Student: A lone arginine stands among the many nonpolar side chains of a mostly helical site on our target, a putative lipoprotein from Leptonema. The binder is a nanobody, and numbering runs sequentially along each chain.

Target: MARILVLAILTLLFTACHDPVEQKCLKICDKVVQCAASDQGAELQTRVRISCMDGCTIHQADILECYNENMECETLGKCMFNAIMSQY

Starting design: QVQLVESGGGLVQAGGSLKVSCAASGRIFVLHAMAWFRQAPGKEREFVSGITVSGSTKYADSVKGRFTISRDNTKNTVSLQMDSLKPEDTAVYYCAAEFSFTVDGDFEKPAQYWGQGTQVTVSS

Predicted starting complex, target first:
């Protein structure tokens, strides 16, 4: 009973692709795509989104220290740049 | 949208120097790896130099020690200083940009944005 329930919960987390970190990064990266690639076709926008998601999930804590949903694109860029550079 | 405009091309004698520049218009320039490619008549486009988001640089072996890439995130520009120019450096030089949310650029992937190119001609 408990082992099956724990396995089902773990499976849902992996298959749902909607844990709290990913949900915040999805919203952040939608805005990044709007800022960097809004005039581009779906293929380019998808490449930008994938690159953003890879970095956002690694650097989420640092991004969230400066991120807000109303940021202008340049401010968002500085926020995310500083989050990346915090490891160096 | 990101638009790239190259400038500074021209005619120079062998052994001379030239600086080409690329002005980027658009958003989130700091999150783009930047590169220079060139294409000589009858040849395939080739990588010349790249600079990552973190400022790390890469050079093709044929230009190492002669060319220097730099970026200015305040002016949204990337530049290529070309010294000790040779006739085989004659080409159209293209600025390219790739969005990268990591500090490690990958210049093997096709670039997302390209400029129109600037002609560099090195006479013997």
């Amino acid at each position: 009973m408990a082992r099956i329930l724990v396995l089902a919960i773990l499976t849902l987390l992996f298959t749902a692709c909607h844990d709290p970190v990913e949900q915040k990064c999805l919203k952040i990266c939608d805005k990044v795509v709007q800022c960097a690639a809004s005039d581009q076709g779906a293929e380019l926008q998808t490449r930008v989104r994938i690159s953003c998601m890879d970095g956002c999930t690694i650097h989420q804590a640092d991004i969230l220290e400066c991120y807000n949903e109303n940021m202008e694109c340049e401010t968002l860029g500085k926020c995310m740049f500083n989050a990346i550079m915090s490891q160096y | 949208q990101v638009q790239l405009v190259e400038s500074g091309g021209g005619l120079v004698q062998a052994g001379g120097s030239l600086k080409v520049s690329c002005a980027a218009s658009g958003r989130i320039f700091v999150l783009h790896a930047m590169a220079w490619f060139r294409q000589a008549p009858g040849k395939e486009r080739e990588f010349v130099s790249g600079i990552t988001v973190s400022g790390s640089t890469k050079y093709a072996d044929s230009v190492k020690g002669r060319f220097t890439i730099s970026r200015d995130n305040t002016k949204n520009t990337v530049s290529l200083q070309m010294d000790s120019l040779k006739p085989e450096d004659t080409a159209v030089y293209y600025c390219a940009a790739e969005f990268s949310f990591t500090v490690d650029g990958d210049f093997e992937k096709p670039a997302q944005y390209w400029g129109q190119g600037t002609q560099v001609t090195v006479s013997s």

How do they meet?

Tutor: Every structure and outcome here is computed, and none is measured. That arginine, target Arg47, forms a salt bridge with binder Glu98. In the binder's CDR3 loop, Phe99 and Phe101 lie around target Cys52, while Tyr113 rests on target Leu44. CDR1 reaches target Cys35 and Phe81, and CDR2 also touches Phe81. This is our working design until a variant scores above it.

Student: What do the binder edits Ser100Pro and Tyr113Arg do?

Tutor: Predicted binding is weaker. Tyr113 hydrogen-bonds to the backbone of target Ala36, which arginine may not reproduce, and proline could strain CDR3. The variant has no reliable pose, so both ideas are inferences.

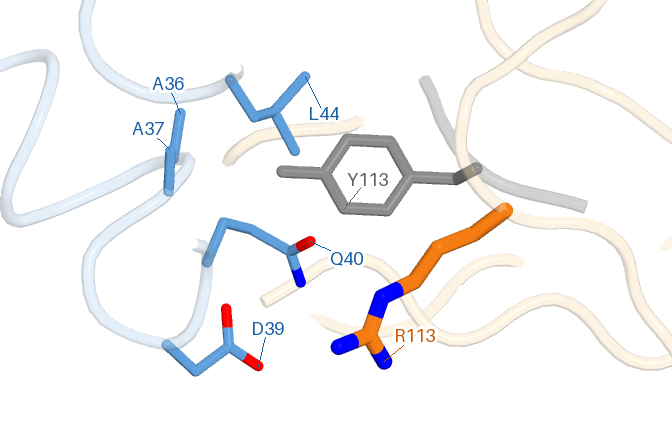
Tyr113Arg overlaid on the earlier pose, with the old side chain gray, the new one orange, and target residues including Ala36 and Leu44 blue. Here and below, any dashes link polar atoms that lie close in one sampled model; the text counts only contacts that most of the models share.

Student: And Phe101Asp with Tyr113Gly?

Tutor: It scores below the working design and cannot be placed confidently. Aspartate would bring charge among target Ile63, Met80 and Ile84, and glycine has no ring to cover Leu44.

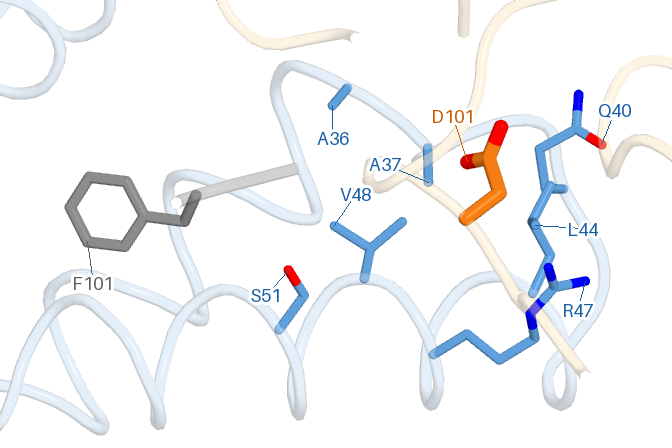
Phe101Asp overlaid on the earlier pose, with target Arg47, Val48 and Ser51.

Student: What about Arg27Met and Tyr113His?

Tutor: Predicted binding weakens. Arg27 lies against target Cys35 and Cys73, so both edits alter existing contacts, but what replaces them is uncertain.

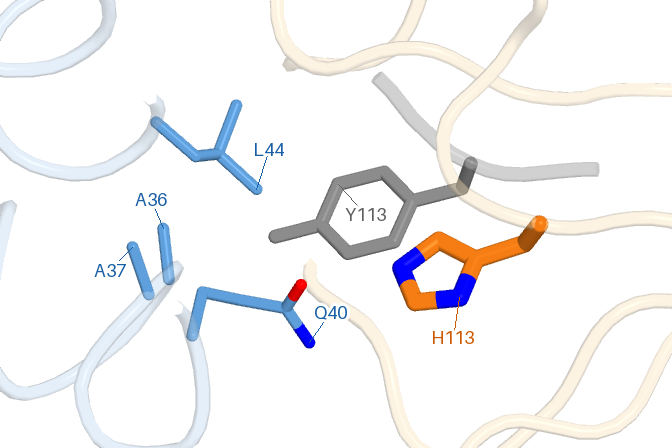
Tyr113His with target Ala36, Gln40 and Leu44.

Student: Arg27Leu with Phe99Leu?

Tutor: This scores below the working design, with its pose unresolved. Phe99 fits among target Val32, Val48, Ser51 and Cys52, a space the smaller leucine may underfill.

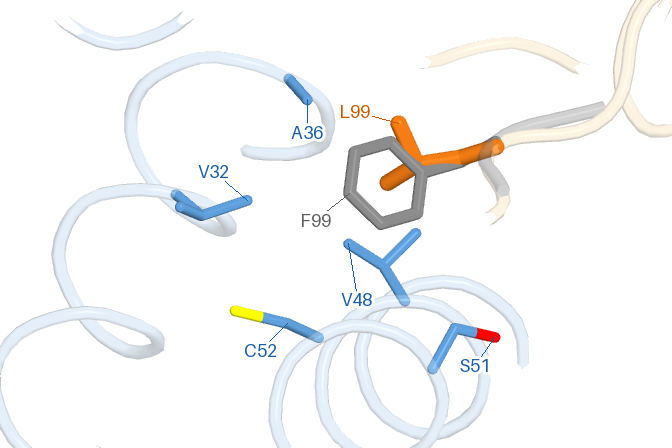
Phe99Leu with target Val32, Val48 and Cys52.

Student: How do Val53Tyr and Glu98Gln fare?

Tutor: Binding is predicted to be weaker. Neutral glutamine cannot keep the salt bridge to target Arg47, and tyrosine might crowd target Phe81, though no dependable structure shows this.

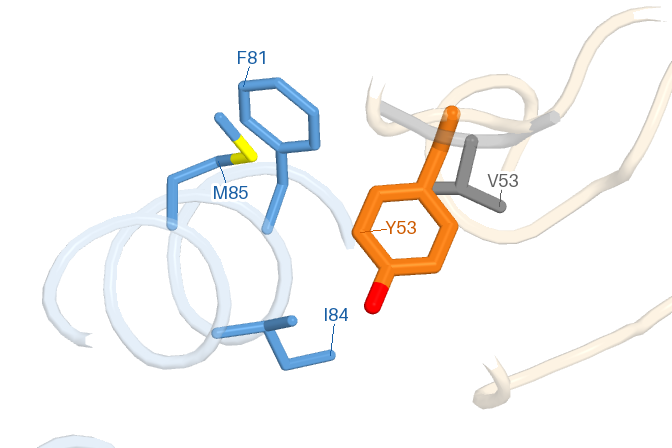
Val53Tyr with target Phe81, Ile84 and Met85.

Student: And Phe101Met with Gln112Ala?

Tutor: Predicted binding is far stronger, and this becomes the working design. Met101 keeps target Cys52, Gly55, Met80 and Ile84, gives up Cys56 and Ile63, and adds a backbone hydrogen bond to Ser51. Ala112 still touches target Leu44, while binder Arg27 gains hydrogen bonds to the target backbone at Gln34 and Cys35. Flexible methionine may let the loop settle better, but either edit could be responsible.

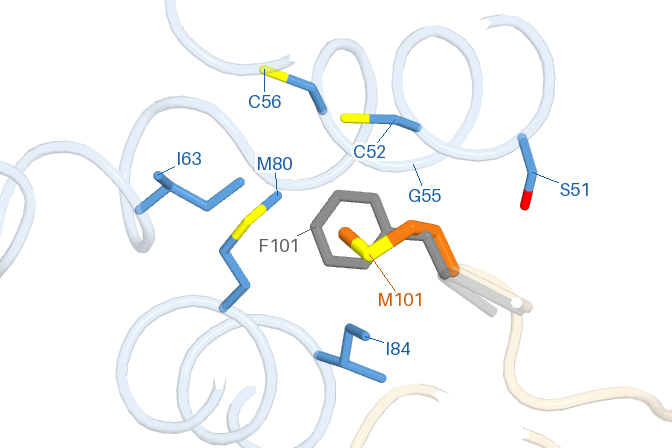
Phe101Met with target Ser51, Cys52, Met80 and Ile84.

Student: What happens with Arg27Thr and Ile28Phe?

Tutor: The variant scores about level, so neither edit is kept. Phe28 spreads beyond target Cys35 to Val32, Ala36, Cys73, Leu76 and Gly77. However, Thr27 retains only the hydrogen bond to target Cys35, and binder Val30 leaves target Gly77. Gains and losses may cancel.

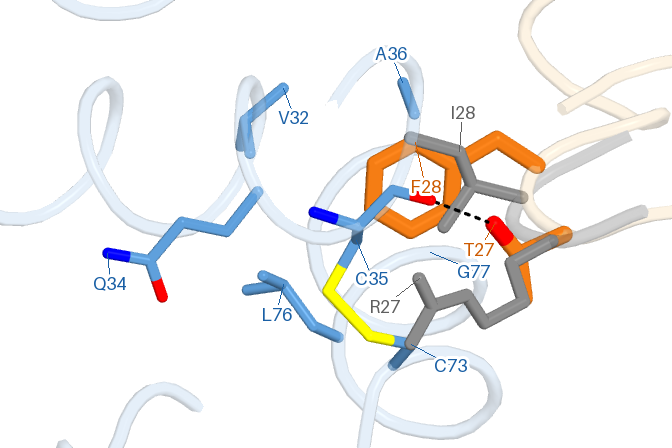
Ile28Phe and Arg27Thr with target Cys35, Cys73 and Gly77.

Student: Ile28Asn with Met101Phe?

Tutor: It scores far below the working design, and its placement is uncertain. Polar asparagine replaces a nonpolar contact with target Cys35, and restoring phenylalanine may undo the fit near target Ser51.

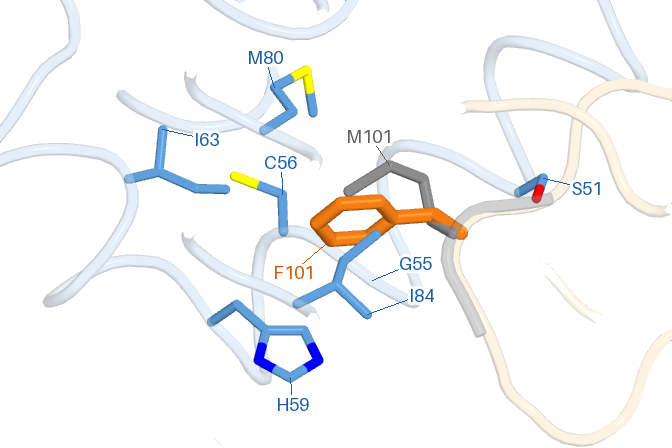
Met101Phe with target Ser51, Met80 and Ile84.

Student: How about Ser54Arg and Pro110Thr?

Tutor: Predicted binding is essentially unchanged, and the working design stays. Arg54 reaches target Ile84 and Met85, but position 110 loses its backbone hydrogen bond to target Arg47. Contacts with target Gln34 and Tyr88 also go, perhaps offsetting the gain.

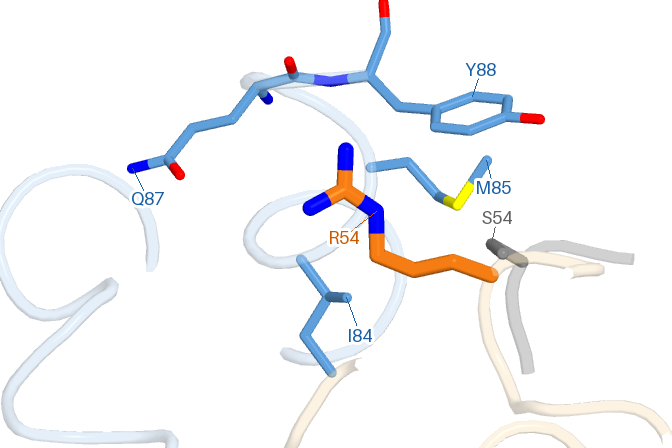
Ser54Arg with target Ile84, Met85 and Tyr88.

Student: And Ser54Thr with Ala111Leu?

Tutor: This scores above the working design, and both edits carry forward. Threonine rests against target Met85, which serine only grazes, plausibly thanks to its extra methyl group. Leu111, like alanine, hardly reaches target Arg47, so contacts do not reveal its contribution.

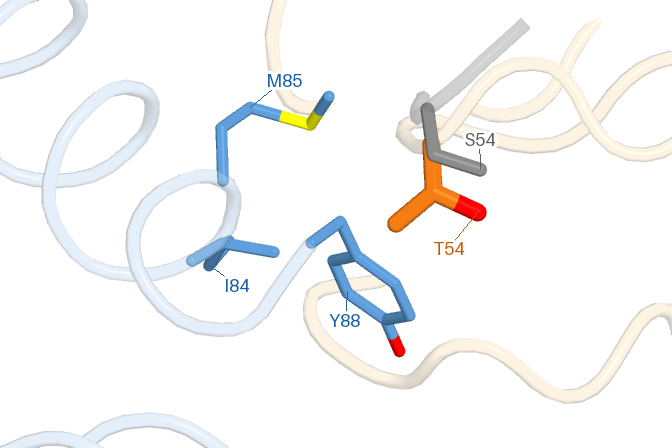
Ser54Thr with target Ile84, Met85 and Tyr88.

Student: What do Ile28Thr and Met101Phe give?

Tutor: Far weaker predicted binding. Ile28 sits against target Ala36 and Gly77, whereas threonine only skims that patch. Phe101 keeps the hydrogen bond to target Ser51 and adds Cys56 and Ile63, so its contacts do not explain the drop. Both returns to phenylalanine come with a polar residue at 28, leaving the causes entangled.

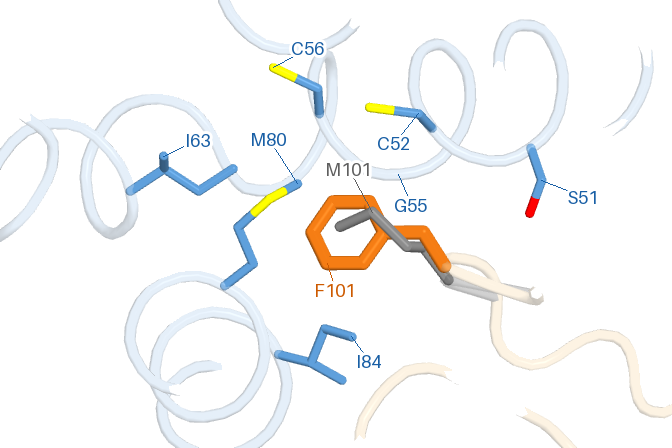
Met101Phe with target Ser51, Cys56 and Ile63.

Student: Leu31Phe with Ser100Ala?

Tutor: The pair scores far below the working design, without a trustworthy pose. Leu31 nestles against target Met80 and Phe81, where a ring may be too bulky. Ser100 makes little contact but could shape its loop.

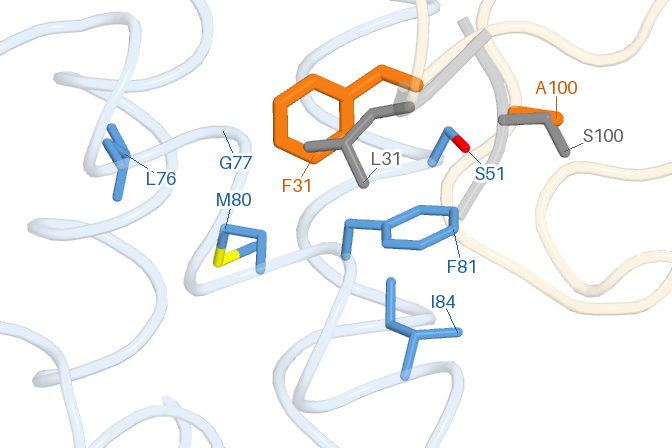
Leu31Phe and Ser100Ala with target Ser51, Met80 and Phe81.

Student: And Ser100Tyr with Met101Pro?

Tutor: Predicted binding is much weaker, and no clear arrangement emerges. Proline lacks both a backbone NH and methionine's reach, so it could cost the hydrogen bond to target Ser51 and the packing nearby. Tyrosine may add crowding.

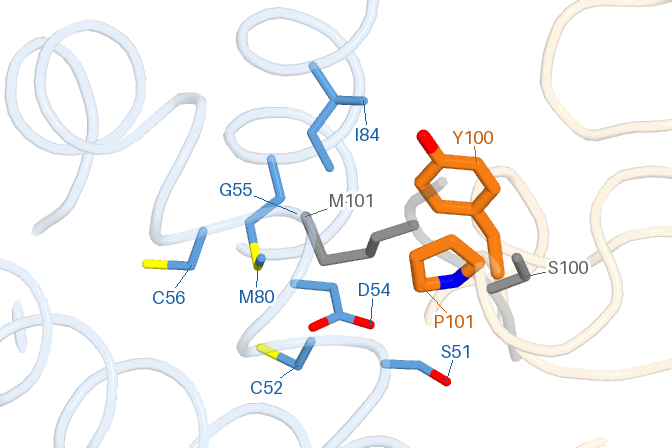
Met101Pro and Ser100Tyr with target Ser51, Asp54 and Met80.

Student: What about Arg27Ser and Leu31Asp?

Tutor: That scores far below the working design. The new contacts are uncertain, but aspartate would put charge against nonpolar target Met80 and Phe81, and serine is probably too short to span target Cys35 and Cys73.

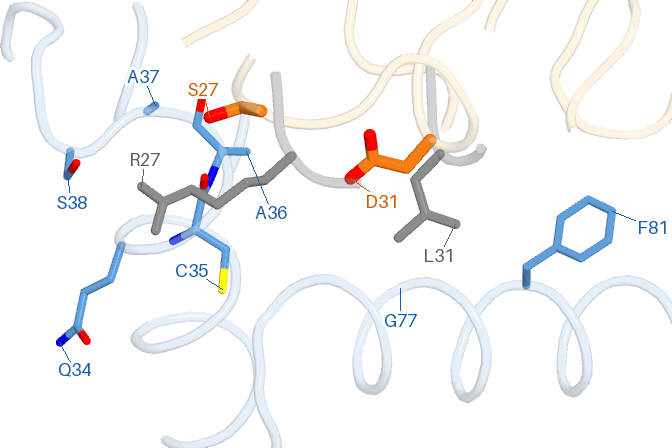
Leu31Asp and Arg27Ser overlaid on the earlier pose, with target Cys35 and Phe81.

Student: Met101Gln with Tyr113Phe?

Tutor: Binding is predicted to be far weaker, with no settled pose. Glutamine resembles methionine in size but is polar, probably a poor match for target Met80 and Ile84. Phenylalanine lacks the hydroxyl that likely bonds to target Ala36.

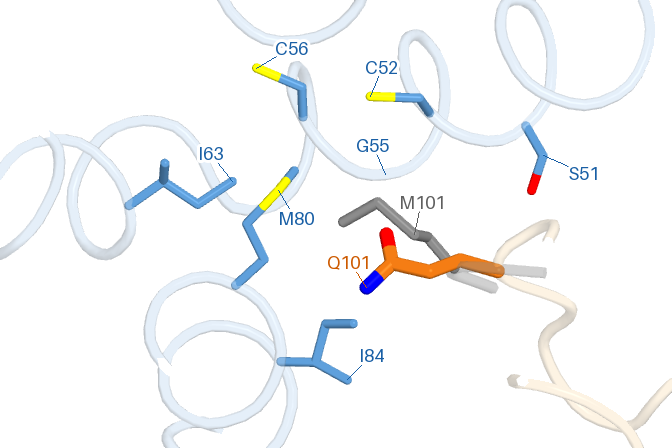
Met101Gln overlaid on the earlier pose, with target Ser51, Met80 and Ile84.

Student: How do Val53Ile and Glu98Arg compare?

Tutor: They score below the working design. Position 53 shifts from target Phe81 to Ile84, and Arg98 loses the salt bridge, presumably repelled by target Arg47. Binder Pro110 also loses its hydrogen bond to that arginine, and binder Leu31 leaves target Met80.

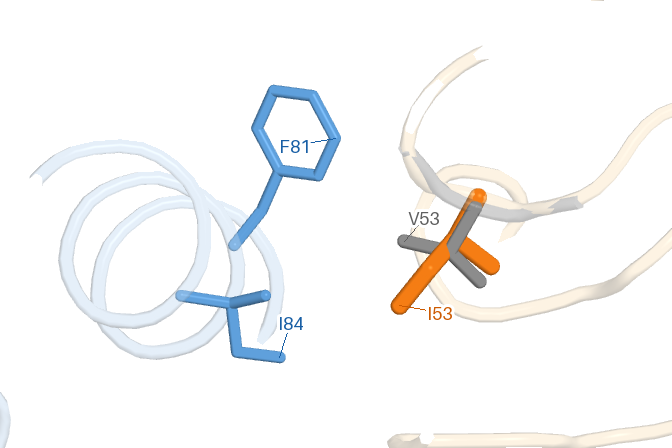
Val53Ile with target Phe81 and Ile84.

Student: And Val30Gly with Thr54Ser?

Tutor: Predicted binding is weaker. Glycine gives up nearly all of valine's contact with target Gly77 and Phe81, while serine touches target Tyr88 instead of Met85. Lost nonpolar packing is a plausible cause.

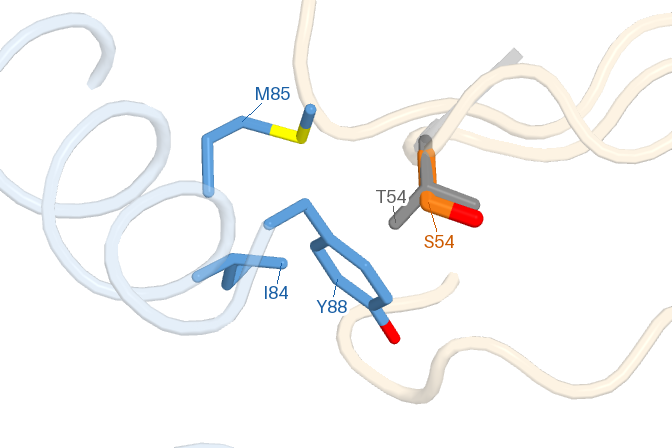
Thr54Ser with target Met85 and Tyr88.

Student: What about Ile28Tyr and Lys109Leu?

Tutor: This variant scores above the working design and replaces it. Tyr28 keeps target Ala36 and Gly77, adds Cys35 and Cys73, and hydrogen-bonds to the Cys73 backbone. Leu109 makes no lasting contact, but removes a positive charge near target Arg47. Better packing, less repulsion or both may help.

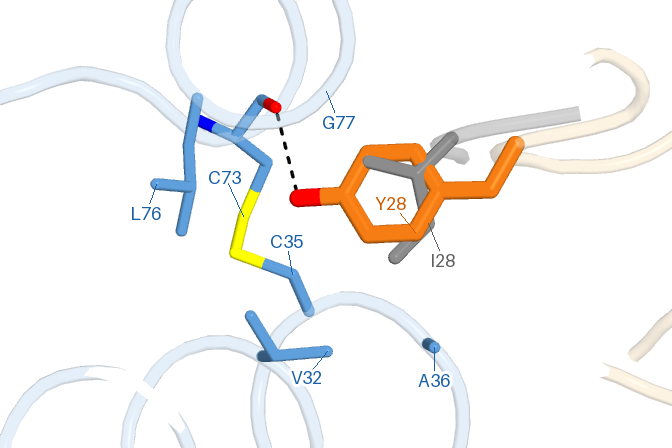
Ile28Tyr with target Cys35, Ala36, Cys73 and Gly77.

Student: Which design is best overall?

Tutor: That one, with far stronger predicted binding than the start and a confidently modelled interface. It carries Ile28Tyr, Ser54Thr, Phe101Met, Lys109Leu, Ala111Leu and Gln112Ala.

Final design: QVQLVESGGGLVQAGGSLKVSCAASGRYFVLHAMAWFRQAPGKEREFVSGITVTGSTKYADSVKGRFTISRDNTKNTVSLQMDSLKPEDTAVYYCAAEFSMTVDGDFELPLAYWGQGTQVTVSS

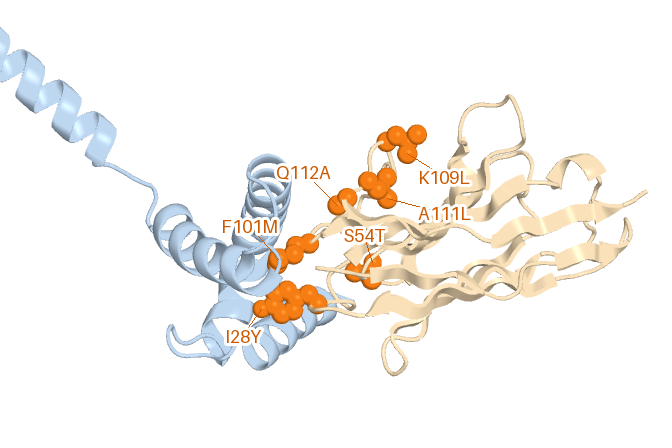
The final complex, with the target pale blue, the binder pale orange and side chains changed from the start as orange spheres.

Student: So what does this target want from a binder?

Tutor: The predictions favor a nonpolar core: Phe99 against target Val32 and Val48, Met101 against target Met80 and Ile84, and Val30, Leu31 and Val53 around target Phe81. At the edges, they favor Arg27 and Tyr28, which both pack and hydrogen-bond to the target backbone, Thr54 by target Met85, and Ala112 and Tyr113 by target Leu44. Near target Arg47, they prefer acidic Glu98 and an uncharged residue at binder position 109.

Because the edits come in pairs, each preference is an inference. With that caution, the predictions argue against small polar residues at binder position 28, charge or extra bulk at 31, polar side chains or proline at 101, trimming Val30 or Phe99, replacing Tyr113, and losing the negative charge at 98.